Client: A glutamate on one of the target's helices has several binder side chains gathered around it. It belongs to the host attachment protein from Hydrogenophilus, and the binder is a nanobody.

The target sequence is: MKKTWVVVANASTAKIYQALNAKGELALITTLSHPESRLRNQDLVTDKQKEHHNGGAATPHDGERISPKAVEAQRFAHEIAAYLKEGRVQQQFERLIVAAAPQFKGVLIAALDAATAKLVEKSIDKDYTQEDERTLGERLAESIRYAA

The starting nanobody is: QVQLVESGGGLVQAGGSLRLSCAASGRASSIKVSGWFRQAPGKEREFVAAIRWSSGSTYYADSVKGRFTISRDNAKNTVYLQMNSLKPEDTAVYYCAAVKFGIDGVSNSLAYHYWGQGTQVTVSS

Predicted structure:
């Protein structure tokens, strides 16, 4: 079986596991946290944000500006991606299974460097960060067993 | 990117002391957590001690609390393990480990990306 890591995440918490065998037994490697993702936008905003207003109530253009909360999610995704990249470079895994909250999964996958992204065998739109290791292993056993 | 080299191991009588050093080179200033692990013959690798570089917070396995002290020298990118009141059961290969991230669970060897080659500590009775 290829060395397999499993990442489960949402915008504020990521748990990274090593698959111990093809039966789906997992060992927690670490938990990464980004509590800033739980703050409201008003708690993240500084006086610098007022410099983007053009005087009209309808500006700035919403489609051209990323909310402070989305910025924090991107920062966390990049932190997770950097951790995964170091693990890949140190040959600690050869394939990756990702399960993340639907709104965060795309952000996380986009943050992965190309070499790490190629190792993602499966991605799942579920926030499993609250699942214990046994339940998570049972949910993912088939995915772990059918390693590419 | 980061290389770790342990030194200071050797043979010592029970009750004695040793000081291990772990010199980090390369991009060593990016290290956020350093740890010491050990592995005795026929046993699994076990946690000994860890330190967070920014806060100086220290963590110890119960078997070494009160006898071992982990410390750091930011200028030299070096971590130390002062081992006092050594016992025969402290006999093991001691490994330095490091990671460039603020990991949770500093006692988990799986979370560390960089490892030294190990240094032998032998405590004779």
């Amino acid at each position: 079986m290829k060395k397999t890591w499993v990442v489960v995440a949402n915008a504020s918490t990521a748990k990274i596991y090593q698959a111990l065998n093809a039966k789906g037994e997992l060992a927690l490697i670490t938990t990464l946290s980004h509590p800033e993702s739980r703050l409201r936008n008003q708690d993240l905003v500084t006086d610098k944000q007022k410099e983007h207003h053009n005087g009209g109530a309808a500006t700035p253009h919403d489609g051209e500006r990323i909310s402070p909360k989305a910025v924090e999610a991107q920062r966390f995704a990049h932190e997770i991606a950097a951790y995964l990249k170091e693990g890949r470079v140190q040959q600690q895994f050869e394939r990756l299974i990702v399960a993340a909250a639907p709104q965060f999964k795309g952000v996380l996958i986009a943050a992965l460097d190309a070499a790490t992204a190629k190792l993602v065998e499966k991605s799942i739109d579920k926030d499993y960060t609250q699942e214990d290791e046994r339940t998570l292993g049972e949910r993912l056993a088939e995915s772990i067993r059918y390693a590419a | 990117q980061v290389q770790l080299v342990e030194s200071g191991g050797g043979l010592v009588q029970a009750g004695g002391s040793l000081r291990l050093s772990c010199a980090a080179s390369g991009r060593a200033s990016s290290i956020k957590v350093s740890g010491w692990f050990r592995q005795a013959p026929g046993k699994e690798r076990e946690f000994v001690a860890a330190i967070r570089w920014s806060s100086g917070s220290t963590y110890y396995a119960d078997s070494v609390k009160g006898r071992f002290t982990i410390s750091r020298d930011n200028a030299k990118n070096t971590v130390y393990l002062q081992m006092n009141s050594l016992k025969p059961e402290d006999t093991a290969v001691y490994y330095c480990a490091a990671v460039k991230f603020g990991i949770d669970g500093v006692s988990n060897s799986l979370a560390y990306h960089y490892w030294g080659q190990g240094t032998q500590v032998t405590v004779s009775s």

Consultant: That is Glu86, numbering sequentially along each chain. The nanobody's CDR3 loop reaches across that helix and a neighbouring strand. All structures and outcomes here are computed, and none comes from an experiment.

Client: What happens with K100D+D104T, both in CDR3?

Consultant: Lys100 forms a salt bridge with target Glu86, while Asp104 rests on target Thr31 and hydrogen-bonds through its backbone to Thr30. Predicted binding is much weaker, with no reliable pose. Aspartate may repel Glu86, though the pair cannot isolate that.

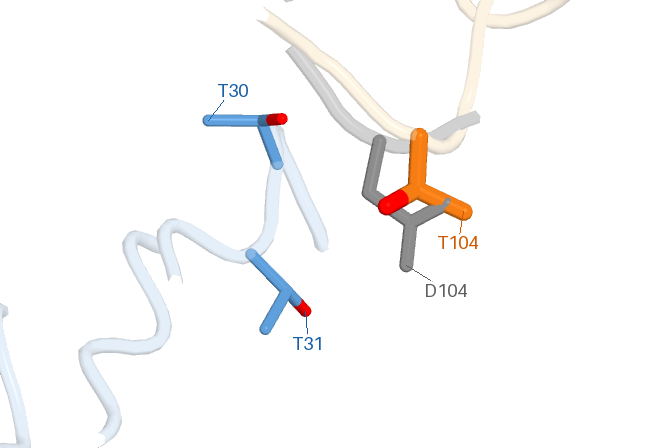
D104T near target Thr30 and Thr31, overlaid on the earlier pose, with the old side chain gray, the new orange and target residues blue. Throughout, dashed lines are the polar contacts of just the one model drawn; the description keeps to bonds found in a majority of the models.

Client: And N108F?

Consultant: Asn108, in CDR3, hydrogen-bonds to the target backbone at Leu28 and Ile29. The mutant is predicted to bind more weakly, and its placement is uncertain. Phenylalanine has no side-chain amide to make those bonds, which is the likely cost.

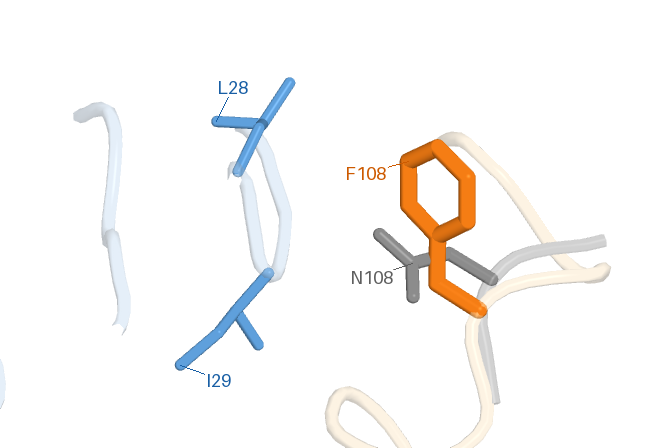
N108F with target Leu28 and Ile29.

Client: What about D104R+Y114T?

Consultant: Asp104 sits against the target strand, and CDR3's Tyr114 hydrogen-bonds to target Glu86 and leans on Gln90. Predicted binding falls sharply, leaving no dependable pose. Threonine may be too short to reach Glu86, or arginine may fit the strand poorly.

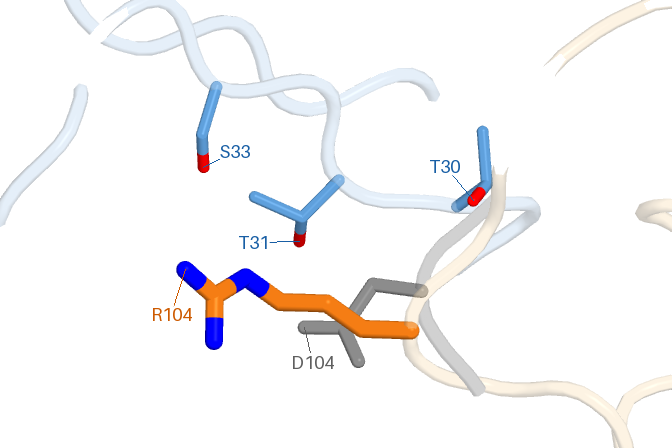
D104R overlaid on the earlier pose, near target Thr30, Thr31 and Ser33.

Client: How does L110V+Y112N fare?

Consultant: In CDR3, Leu110 lies against target Ile29, and Tyr112's backbone bonds to target Gln92. Much weaker binding is predicted, without a trustworthy pose. Both side chains shrink, which could cost packing or loop support.

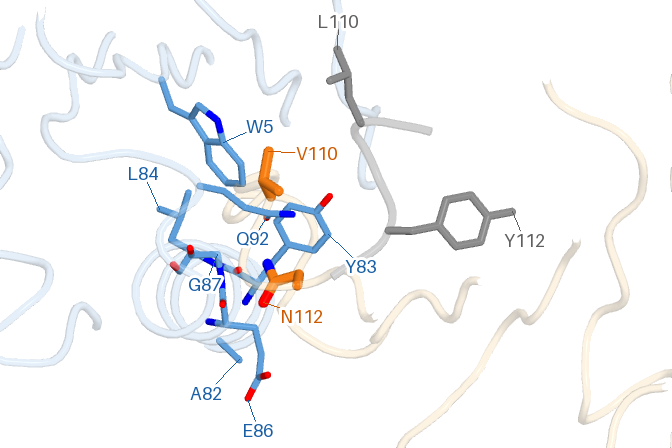
L110V+Y112N overlaid on the earlier pose, with target residues including Tyr83, Glu86 and Gln92.

Client: And I103Q+D104H?

Consultant: Ile103 nestles against target Thr30, which Asp104's backbone also holds. The pair makes predicted binding far weaker, and no clear pose emerges. Replacing hydrophobic isoleucine with a polar amide may hurt, but histidine could contribute.

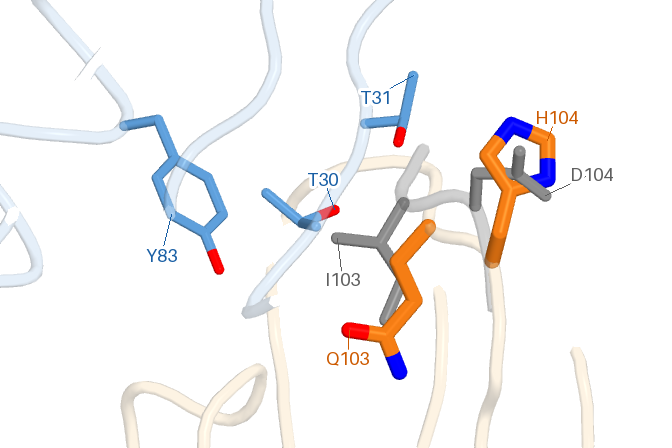
I103Q+D104H with target Thr30, Thr31 and Tyr83.

Client: What does N108V+A111I do?

Consultant: Asn108 bonds to the target strand. Nearby Ala111 touches target Ile29 and bonds through its backbone to Tyr83. Predicted binding is much weaker and the pose unresolved. Valine lacks the amide, and isoleucine may crowd its neighbours.

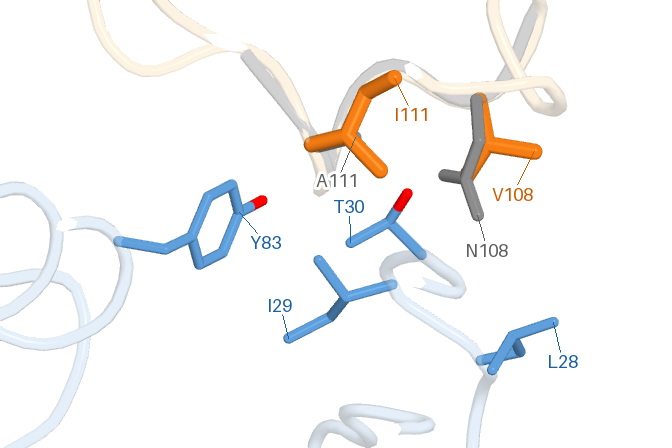
N108V+A111I overlaid on the earlier pose, near target Leu28, Ile29, Thr30 and Tyr83.

Client: And N108W+Y114A?

Consultant: Asn108 holds the target's strand and Tyr114 its Glu86. This mutant comes out far weaker in predicted binding, with no settled pose. Losing polar anchors on both strand and helix is a plausible cause.

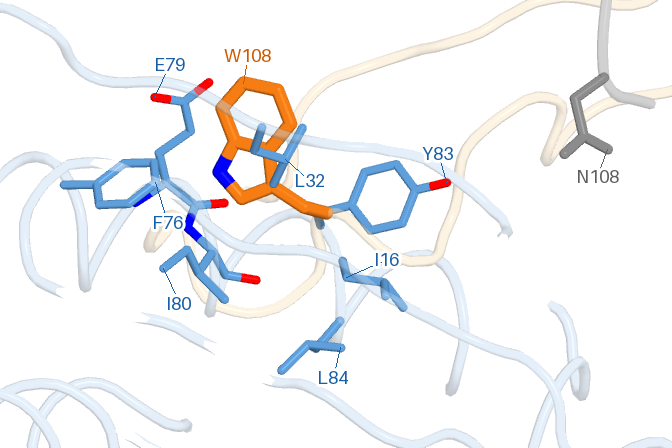
N108W overlaid on the earlier pose, with target residues including Leu32, Phe76 and Tyr83.

Client: What about I103V+L110T?

Consultant: Ile103 and Leu110 cover target Thr30 and Ile29, respectively. Predicted binding weakens greatly, and the pose is unreliable. Both replacements offer less hydrophobic surface, perhaps too little for the strand.

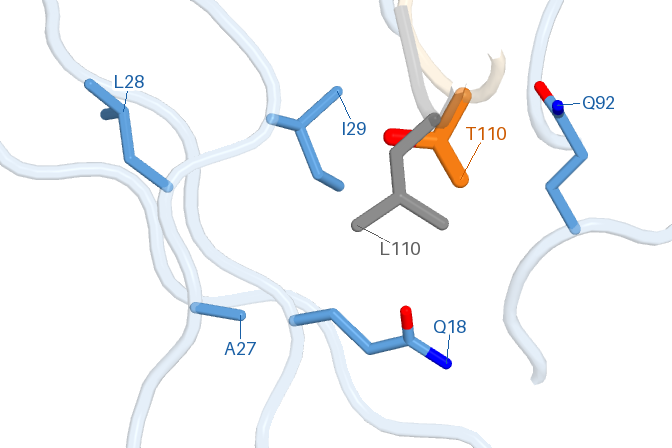
L110T with target Gln18, Ala27, Leu28, Ile29 and Gln92.

Client: And I103Y+D104G?

Consultant: The old residues meet target Thr30 and Thr31. The prediction is much weaker binding, with no convincing placement. Tyrosine may be too bulky, or glycine may loosen the loop.

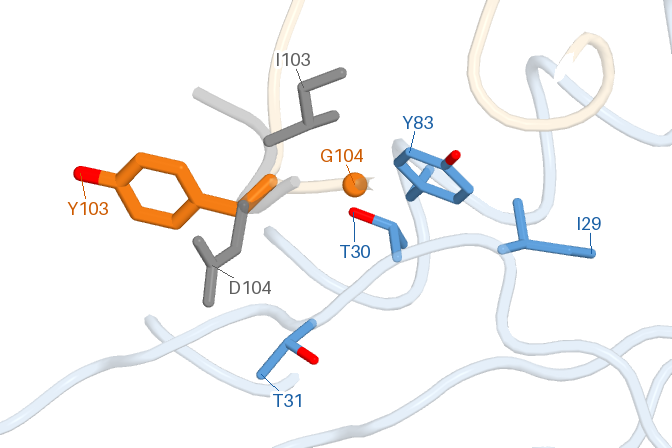
I103Y+D104G with target Ile29, Thr30, Thr31 and Tyr83.

Client: What does A111I do alone?

Consultant: Ala111 sits against target Ile29 and Tyr83. Predicted binding is far weaker, and no firm pose is found. The space probably suits only a small side chain, which could also explain the N108V+A111I result without involving valine.

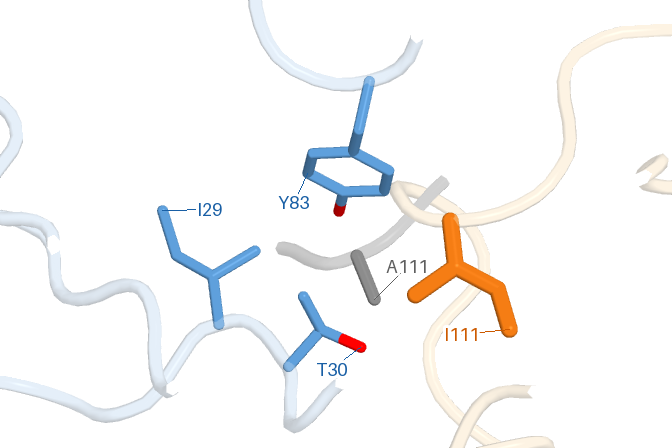
A111I with target Ile29, Thr30 and Tyr83.

Client: How about G102N?

Consultant: Gly102, in CDR3, only grazes target Leu32. Predicted binding is stronger, so this mutant replaces the starting design as the running best. Asn102 has no lasting target contact, so contacts don't explain the gain. It may restrain the loop more than glycine does.

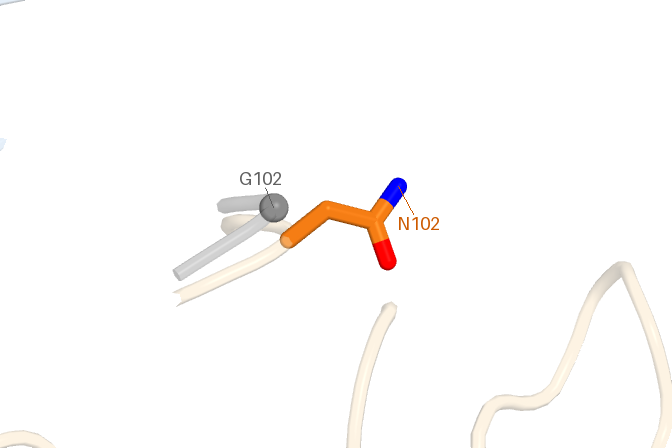
G102N, with no target residue close enough to draw.

Client: And I103V on that background?

Consultant: Here Ile103 just brushes target Thr30 and Tyr83. With valine, predicted binding is weaker. Val103 does rest on Thr30, but binder Phe101 loses contact with target Glu86, and binder Ala111 with target Ile29. The shorter side chain may shift the loop, so isoleucine stays.

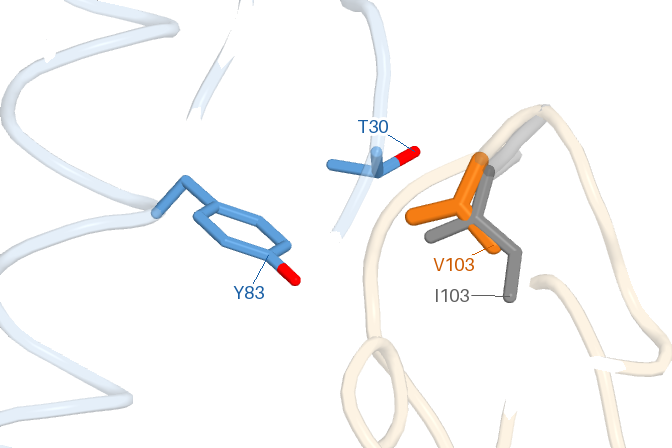
I103V with target Thr30 and Tyr83.

Client: What about K100S+D104T?

Consultant: Lys100 still pairs with target Glu86, and Asp104 lies along target Thr30 and Thr31. Predicted binding is about the same, so the running best stands. Ser100 has no stable contact, while Thr104 keeps the Thr30 bond and adds one to Thr31's backbone. Binder Tyr114 now presses against Glu86 as Phe101 leaves it. Gains may offset losses. This hints that aspartate was the trouble in K100D+D104T, although that mutant also lacks Asn102.

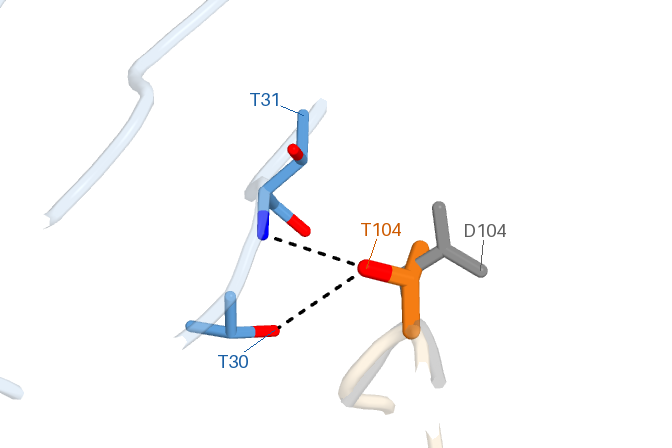
D104T with target Thr30 and Thr31.

Client: And F101G+L110R?

Consultant: CDR3's Phe101 spreads over target Ala82, Tyr83 and Glu86, and Leu110 covers target Ile29. Predicted binding becomes much weaker. Gly101 merely skims Tyr83, and Arg110 brushes target Gln18, Ala27, Ile29 and Tyr83. Binder Val99 now meets Tyr83, and Asp104 bonds to target Ser33 instead of Thr30. Binder Ala111 loses Ile29, and Tyr112 its bond to Gln92. Removing both hydrophobic supports probably unseats the loop.

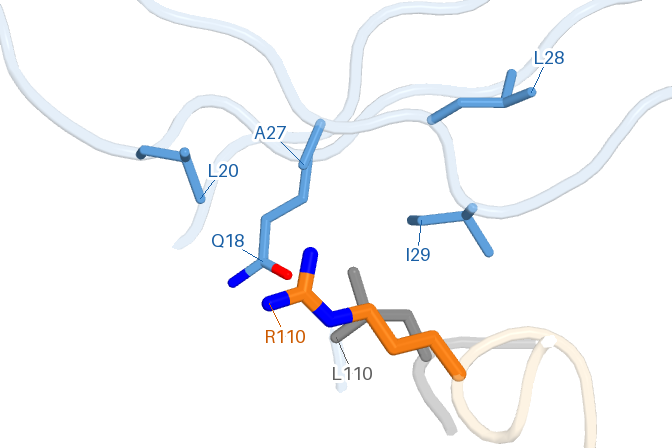
L110R with target Gln18, Leu20, Ala27, Leu28 and Ile29.

Client: What happens with S34A+K100F?

Consultant: Ser34, in CDR1, has no consistent target contact, and Lys100 makes its salt bridge to target Glu86. Stronger binding is predicted, and both changes join the running best. Ala34 makes no lasting contact either. Phe100 lies against Glu86, while binder Arg27, from CDR1, takes over the salt bridge. The glutamate may benefit from having both an aromatic neighbour and a charged partner, but neither change can be credited alone.

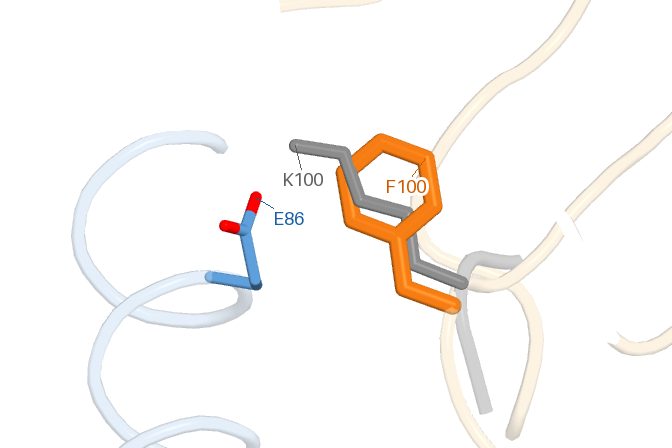
K100F with target Glu86.

Client: And D104T+G105P?

Consultant: Asp104 now rests on target Thr31, with its backbone bonded to Thr30 and to Thr31's backbone. Gly105 has no regular contact. Predicted binding is stronger, and the pair is kept. Thr104 retains both bonds but no longer packs against Thr31, Pro105 lightly touches target Leu28, and binder Tyr114 leaves target Gln90. With little new contact, the gain may come from a stiffer loop, as proline and branched threonine both restrict the backbone.

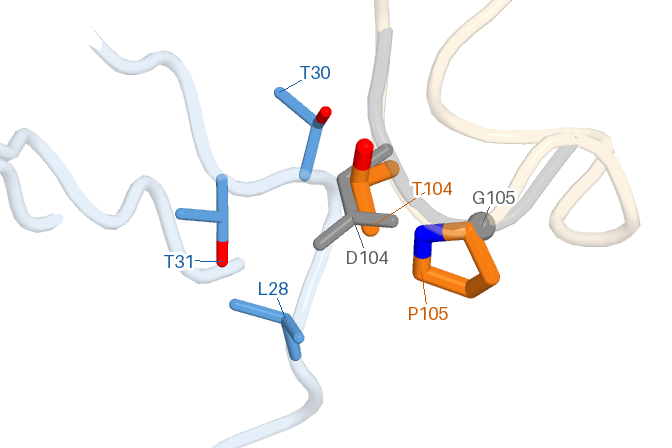
D104T+G105P with target Leu28, Thr30 and Thr31.

Client: Which design is best overall?

Consultant: That one, carrying S34A+K100F+G102N+D104T+G105P. Its predicted binding is much stronger than the starting design's, and its interface is modelled with confidence.

Its sequence is: QVQLVESGGGLVQAGGSLRLSCAASGRASSIKVAGWFRQAPGKEREFVAAIRWSSGSTYYADSVKGRFTISRDNAKNTVYLQMNSLKPEDTAVYYCAAVFFNITPVSNSLAYHYWGQGTQVTVSS

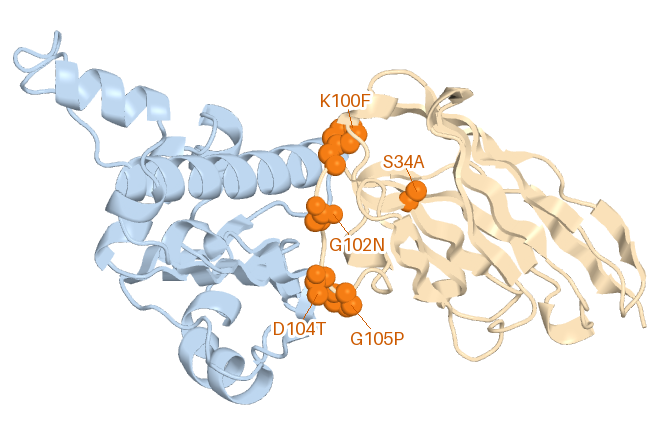
The final complex, with the target pale blue, the binder pale orange and changed side chains as orange spheres.

Client: What does this target want from a binder?

Consultant: The predictions favor holding both helix and strand. On the helix, binder Phe100, Phe101 and His113 lie against target Glu86, with the latter two also covering Tyr83. Binder Arg27 supplies the positive charge and Tyr114 a hydrogen bond, so position 100 need not be lysine.

Along the target strand from Leu28 to Thr31, they favor hydrophobic Ile103 and Leu110, a small Ala111, the amide of Asn108 and backbone bonds from position 104, where threonine fits. Binder Tyr112 adds a backbone bond to target Gln92. Asn102 and the Thr104–Pro105 pair are also favored, possibly for shaping the loop.

They argue against bulk at binder position 111, trimming Ile103 and replacing Asn108 with a hydrophobic residue. Less certainly, since these changes come only in pairs, they disfavor an acid at 100 and giving up Phe101, Leu110, Tyr112 or Tyr114.